# Substitutions in a minibinder against RcsF

The target was the RcsF protein of Pseudidiomarina sediminum: MRLWLAALVALGSLAGCATVPESIPAGELERASQVEFIQPYELSRTDVSFTHLGTVYGASCQSPLASEKASQQVAMIRLKLATLEQQGNRVVFKRCEQNGEGSCSSGWRCEGEAYQMNPLR

The starting minibinder was: SPREAEDAALRMFDIFLDFYVYILRQNGGDPNSRAARAARRFFQFFDSNVFQPILDAADDDDQ

A model of the two together, with the target as the first chain:
């Protein structure tokens, strides 16, 4: 039992590539954490109000010479930052797609719909 | 269900992000502290092995 847990942790460590914190400054991570993902069914809540702000995107791109791969985590965090730039605090997640188009040797792009959620009281 | 799994995965992402931000603050904002490095590795592991597969499956079913 304990040997298997140690193996899982070790394998996770060995699989460590470019991570979210290494690509994004701590201050931007703190701002991104102000935005929460919600599902479409939450828009029907009666205890809050929602204002739709528009479609937002976040991306991660590995430069051709960089050793760090693009990551979905970075794209997701940038999606939250884009939501914040629209004065939103919630984002409805639509999709993330992995692509290598353009000048990126690896890439991730996420899409969502930005909202401002306010308490009714 | 696939929608419930997607909801859970997105909530876990937000929890891990909040946790990582907390760990950074407790370590003076140092991303190279032992605790911050450990938190990053778990976040990446979760994303690659749990989060991505769930979101991919939910996206196919959400059509």
């Amino acid at each position: 039992m304990r040997l298997w847990l140690a193996a899982l942790v070790a394998l996770g460590s060995l699989a460590g590539c470019a991570t979210v914190p290494e690509s994004i400054p701590a201050g931007e991570l703190e701002r991104a954490s102000q935005v929460e993902f919600i599902q479409p069914y939450e828009l029907s809540r009666t205890d809050v109000s929602f204002t739709h702000l528009g479609t937002v995107y976040g991306a991660s791109c590995q430069s051709p010479l960089a050793s760090e791969k693009a990551s979905q985590q970075v794209a997701m965090i940038r999606l939250k930052l884009a939501t914040l730039e629209q004065q939103g605090n919630r984002v409805v997640f639509k999709r993330c797609e992995q692509n290598g188009e353009g000048s990126c040797s690896s890439g991730w792009r996420c899409e969502g719909e930005a909202y401002q959620m306010n308490p009714l009281r | 269900s696939p929608r419930e799994a997607e909801d859970a995965a997105l909530r876990m992402f937000d929890i891990f992000l909040d946790f990582y931000v907390y760990i950074l603050r407790q370590n003076g904002g140092d991303p190279n502290s032992r605790a911050a490095r450990a938190a990053r590795r778990f976040f990446q592991f979760f994303d690659s092995n749990v989060f991505q597969p769930i979101l991919d499956a939910a996206d196919d079913d959400d059509q």

All structures and binding effects reported here were computed; none was measured.

## The binder's two helices

In round 1, E6Q, F51V and D59H together were predicted to strengthen binding. On helix 1, Gln6 rested against target Phe93, which glutamate had only grazed. On helix 2, Val51 came just within reach of target Gln72 and Met76, and His59 made firmer contact with target Arg95. Closer packing may have helped, although no single substitution could be credited. This variant became the template, the design on which further substitutions were made.

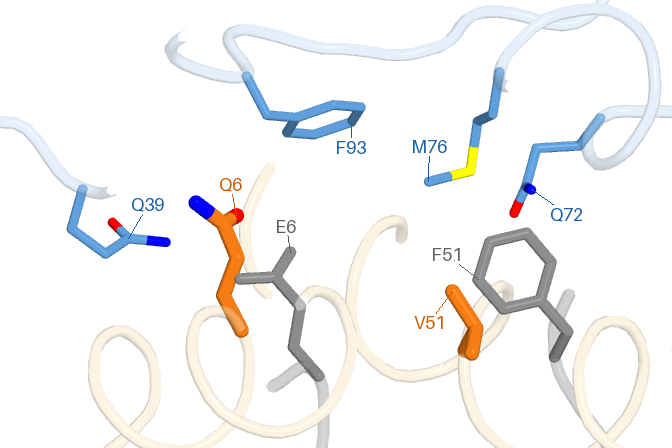
E6Q and F51V near target Gln39, Gln72, Met76 and Phe93, with old side chains gray, new ones orange and target residues blue. These views use one predicted model apiece and draw its polar contacts as dashes; a bond that most other predictions lack is treated as absent in the text.

In round 2, D7T and R41M gave a modelled interface about equal to the template's. Thr7 added a hydrogen bond to target Gln39 and Met41 met target Ala15, but binder Gln6 left target Phe93. These changes may have cancelled out, and the template was retained.

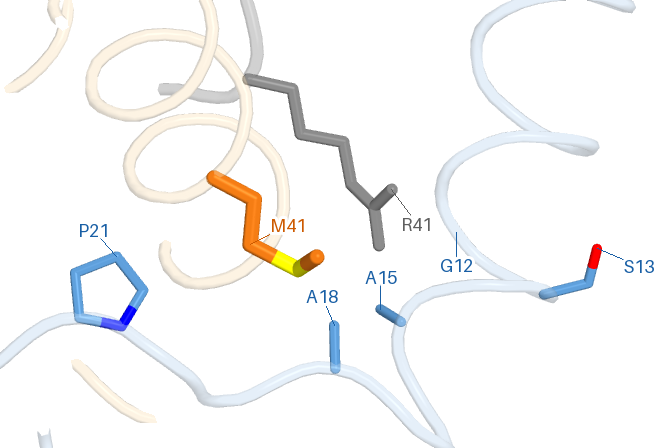
R41M near target Gly12, Ser13 and Ala15.

According to the structural model, L17I, V21K and R40T decreased binding in round 3. Ile17 traded target Ala32 for Leu29, Lys21 left target Leu29 and hydrogen-bonded to Ser33, and Thr40 lost the arginine's faint contacts. Branching at position 17 or charge at 21 may have suited this partly nonpolar patch poorly.

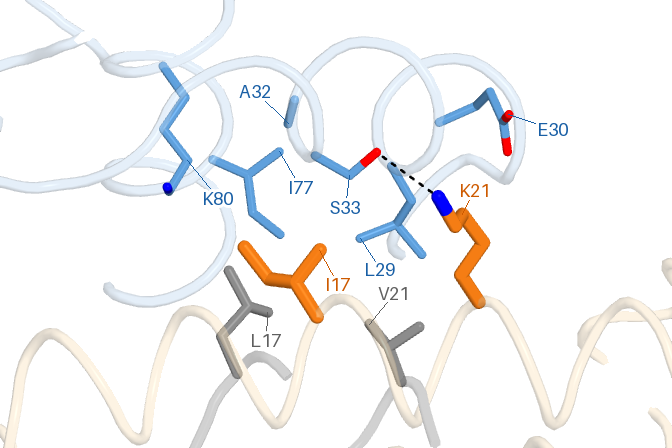
L17I and V21K near target Leu29, Glu30, Ala32 and Ser33.

The round 4 variant, Q6N with R11K, was expected to bind more weakly than the template. Lys11 formed a salt bridge with target Glu42, but the shorter Asn6 no longer reached target Phe93, and binder His59 lost its packing against target Arg95. The new charge pair apparently did not compensate.

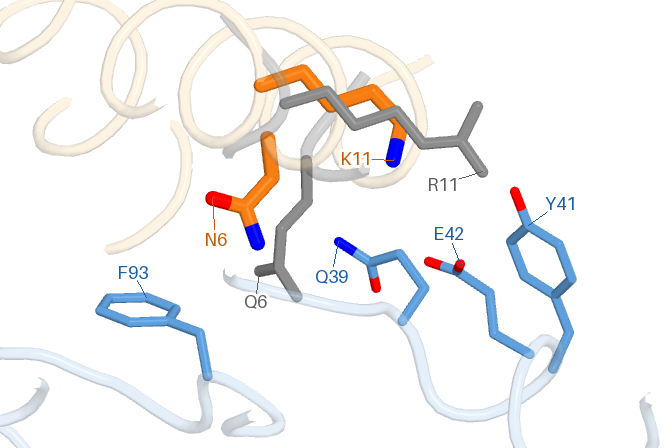
Q6N and R11K near target Gln39, Tyr41, Glu42 and Phe93.

## Around target Phe37 and Tyr41

In round 5, F13L and D14S were predicted to make binding much weaker. Phe13 had lain among target Phe37, Gln73, Met76, Ile77 and Lys80, whereas leucine kept only Met76. Ser14 touched target Phe37 and Phe93 but lacked the aspartate's hydrogen bond to the Phe37 backbone and salt bridge to target Lys80. The binder shifted, suggesting that one or both original residues had anchored it.

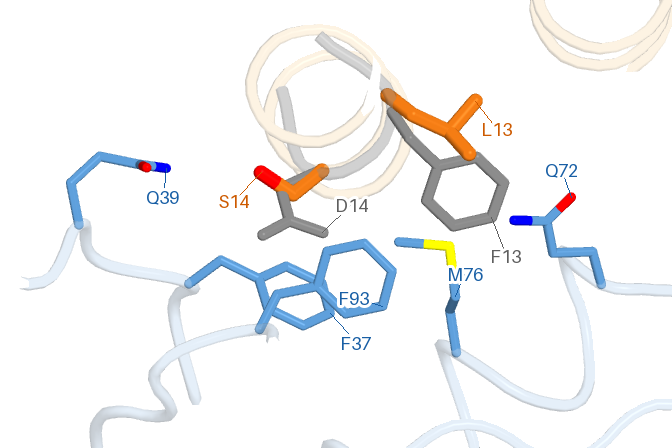
F13L and D14S near target Phe37, Met76 and Phe93, with the old binder laid onto the new pose.

In round 6, D7E and D47T gave a better computed interface than the template's. The longer Glu7 kept target Gln39 and added packing and a hydrogen bond with target Tyr41. Asp47 had bonded to target Gln72 and the Gln73 backbone, while Thr47 bonded to Gln73 alone. Extra reach at position 7 plausibly contributed, but it was not tested separately. Both substitutions entered the template.

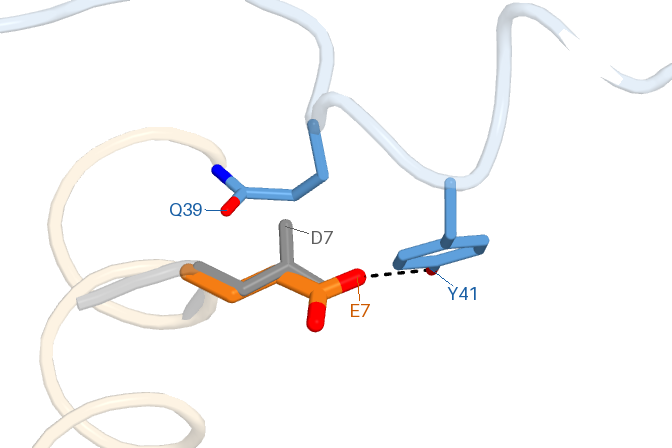
D7E near target Gln39 and Tyr41.

## Around target Leu29 and Lys80

In the round 7 model, L17K and L24N sharply decreased binding. Leu17 had fitted against target Leu29, Ala32, Ser33 and Lys80. Lysine lay against target Ile77 and Lys80 instead, bringing two positive charges close together, and Asn24 lost a light touch on target Ala26. Repulsion and lost nonpolar packing were likely causes.

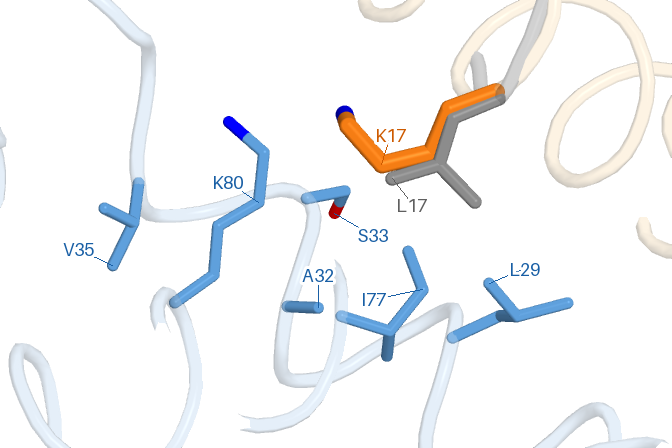
L17K near target Leu29, Ala32, Ser33, Ile77 and Lys80.

The round 8 variant, with L10V, L17Q and F43Y, was expected to bind far more weakly. Val10 kept target Phe37 and Phe93, and Tyr43 moved from target Ile77 to Leu29 and Gln73. Gln17 hydrogen-bonded to target Lys80 and the Leu29 backbone but lost Ala32, while binder Glu7 released target Tyr41. The new bonds may not have repaid the cost of removing a polar amide from water.

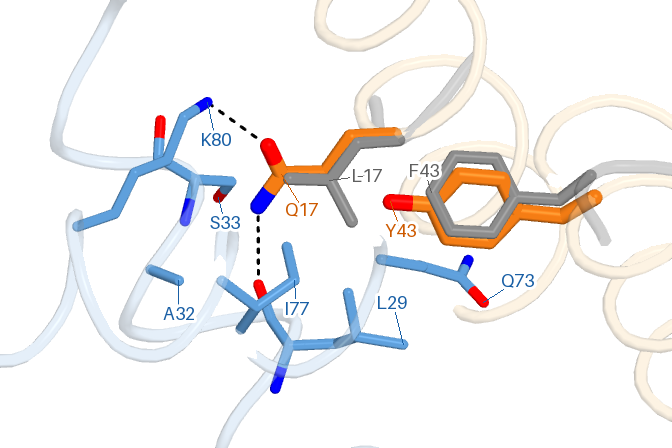
L17Q and F43Y near target Leu29, Gln73, Ile77 and Lys80.

## Around target Met76, Phe93 and Ala26

In round 9, L10F and F43Y were predicted to weaken binding. Phe10 added target Met76 to the leucine's contacts with Phe37 and Phe93, and Tyr43 exchanged target Ile77 for Ile24 and Leu29. Contact broadened overall, leaving the loss without a clear explanation.

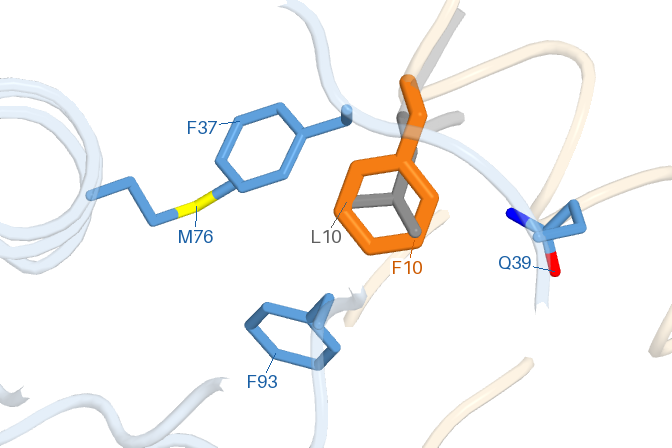
L10F near target Phe37, Met76 and Phe93.

In round 10, L24G and L55V left the modelled interface far worse than the template's. The shorter Val55 kept target Phe93 but lost Met76, which binder Val51 picked up, and Gly24 no longer brushed target Ala26. Glycine, a poor helix former, may also have loosened helix 1.

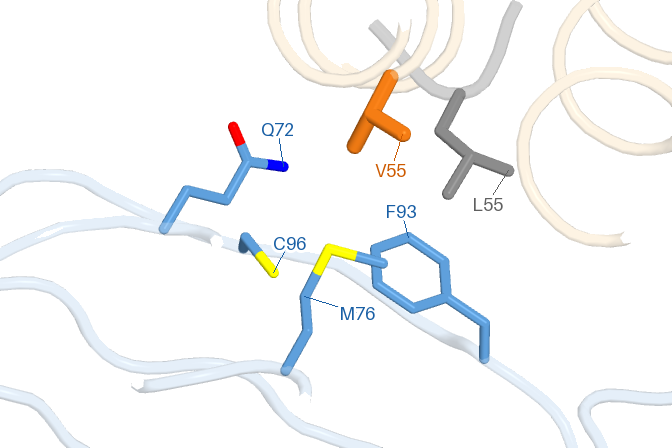
L55V near target Gln72, Met76 and Phe93.

According to the model, D14V and L55F greatly decreased binding in round 11. The binder could not be placed reliably, so its new contacts were unknown. Valine could not supply the aspartate's polar bonds to target Phe37 and Lys80, and phenylalanine may have been too bulky for the leucine's site at target Met76 and Phe93.

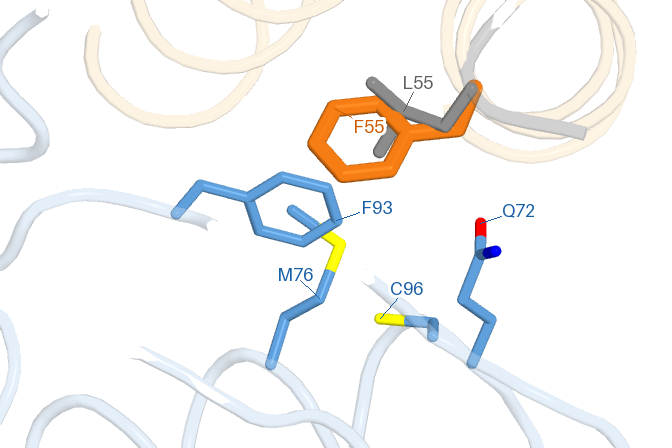
L55F near target Met76 and Phe93, with the variant laid onto the earlier design's pose.

The round 12 variant, L24I with T47L, was expected to bind much less tightly. Ile24 only skimmed target Ala26 and Glu30, and Leu47 lay against target Gln73 without the threonine's hydrogen bond. Losing that bond may have mattered, but these modest changes did not explain so large a drop.

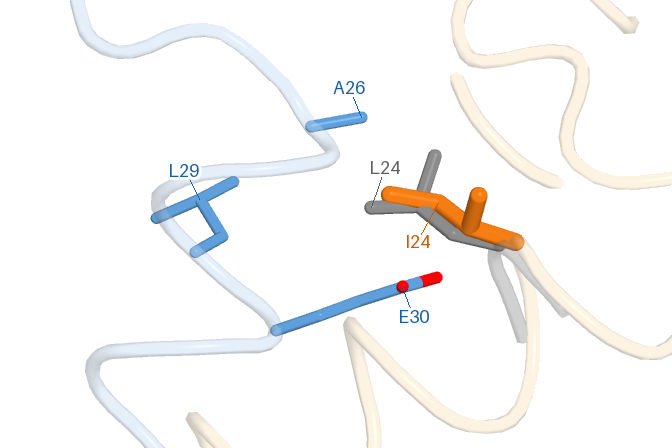
L24I near target Ala26, Leu29 and Glu30.

In round 13, F43Y and L55K made predicted binding weaker. Tyr43 again left target Ile77 for Leu29, and Lys55 abandoned target Met76 and Phe93 for Trp108. A charged side chain probably suited the leucine's nonpolar site poorly, although the tyrosine could have shared the blame.

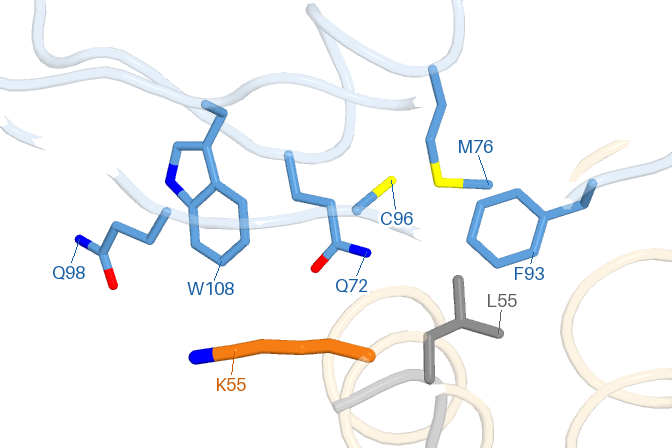
L55K near target Met76, Phe93 and Trp108.

## Around target Gln72 and Trp108

In round 14, A39Q and D56A produced a computed interface better than the template's. Position 39 made no lasting contact before or after, and Ala56 gave up the aspartate's glancing contacts with target Gln72 and Trp108. Elsewhere, binder Thr47 and Val51 gained packing against target Gln73 and Met76, respectively. The benefit appeared indirect, perhaps through alanine's preference for helices. Both substitutions were carried forward.

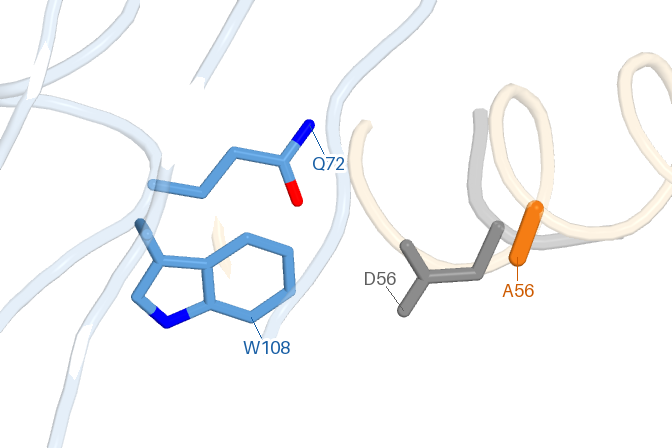
D56A near target Gln72 and Trp108.

In the round 15 model, E7D, L24M and L55R strongly decreased binding. Asp7 kept the hydrogen bond to target Tyr41 but lost the packing, Met24 added target Leu29, and Arg55 held target Phe93 without Met76. The binder moved and lost its hydrogen bonds to target Gln73. As with valine and lysine at position 55, losing Met76 was a possible cause.

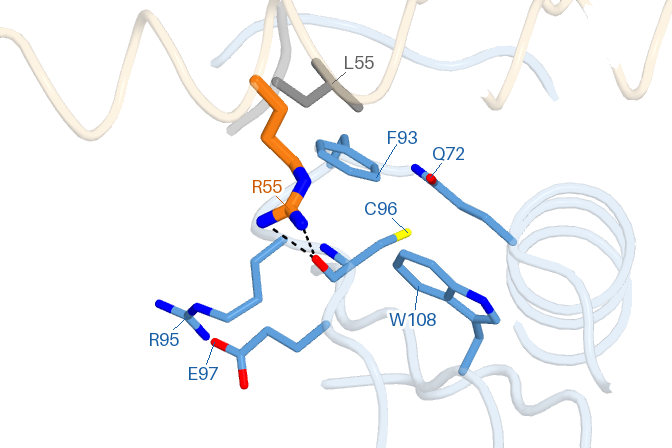
L55R near target Phe93, Arg95, Glu97 and Trp108, with the old binder laid onto the new pose.

The round 16 variant, with M12E, S48E and Q52E, was expected to bind more weakly. Positions 12 and 48 remained clear of the target, while Glu52 kept target Gln72 but lost Trp108. The added negative charge may have disturbed the already acidic binder.

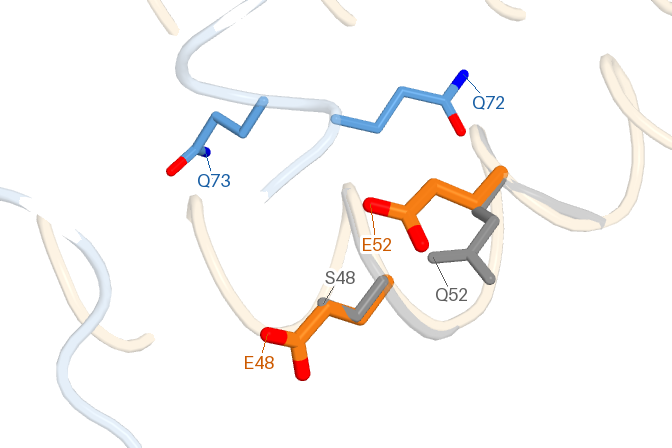
Q52E and S48E near target Gln72 and Gln73, with the old binder laid onto the new pose.

In round 17, I23V, Q26E and Q52E left predicted binding about the same, and the template was retained. Positions 23 and 26 had no stable contacts in either design, and Glu52 kept both target Gln72 and Trp108. This suggested that Q52E alone did not account for the preceding loss.

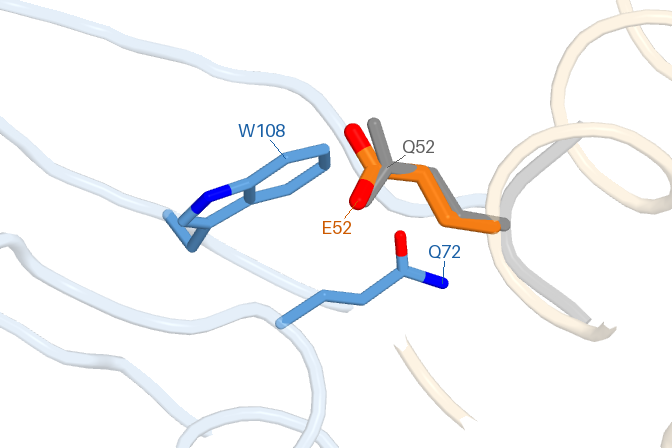
Q52E near target Gln72 and Trp108.

## The interface as a whole

The best design came from round 14 and carried E6Q, D7E, A39Q, D47T, F51V, D56A and D59H. It was predicted to bind far better than the starting minibinder.

Its sequence was: SPREAQEAALRMFDIFLDFYVYILRQNGGDPNSRAARAQRRFFQFFTSNVVQPILAAAHDDDQ

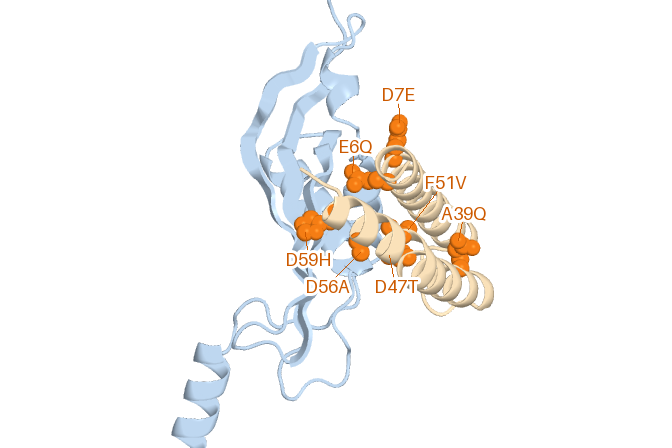
The final complex, with the target pale blue, the binder pale orange and side chains that differ from the start as orange spheres.

The predictions favored a nonpolar binder face supported by specific polar bonds. On helix 1, this meant Leu10 against target Phe37 and Phe93, aromatic Phe13 among target Phe37, Met76 and Ile77, and Leu17, Tyr20, Val21 and Leu24 along the target helix from Ala26 to Ser33. Binder Asp14 bonded to target Lys80 and the Phe37 backbone, Glu7 to target Tyr41, and Arg25 to target Glu30. On helix 2, the predictions favored Phe43 and a hydrogen-bonding Thr47 at target Gln73, Val51 at target Met76, and Leu55 spanning target Met76 and Phe93.

They disfavored variants that removed the binder's Asp14, put polar or charged side chains at position 17, introduced Tyr43, or replaced Leu10, Leu24 or Leu55, even with other nonpolar residues. Because substitutions were always combined, each of these preferences remained an inference.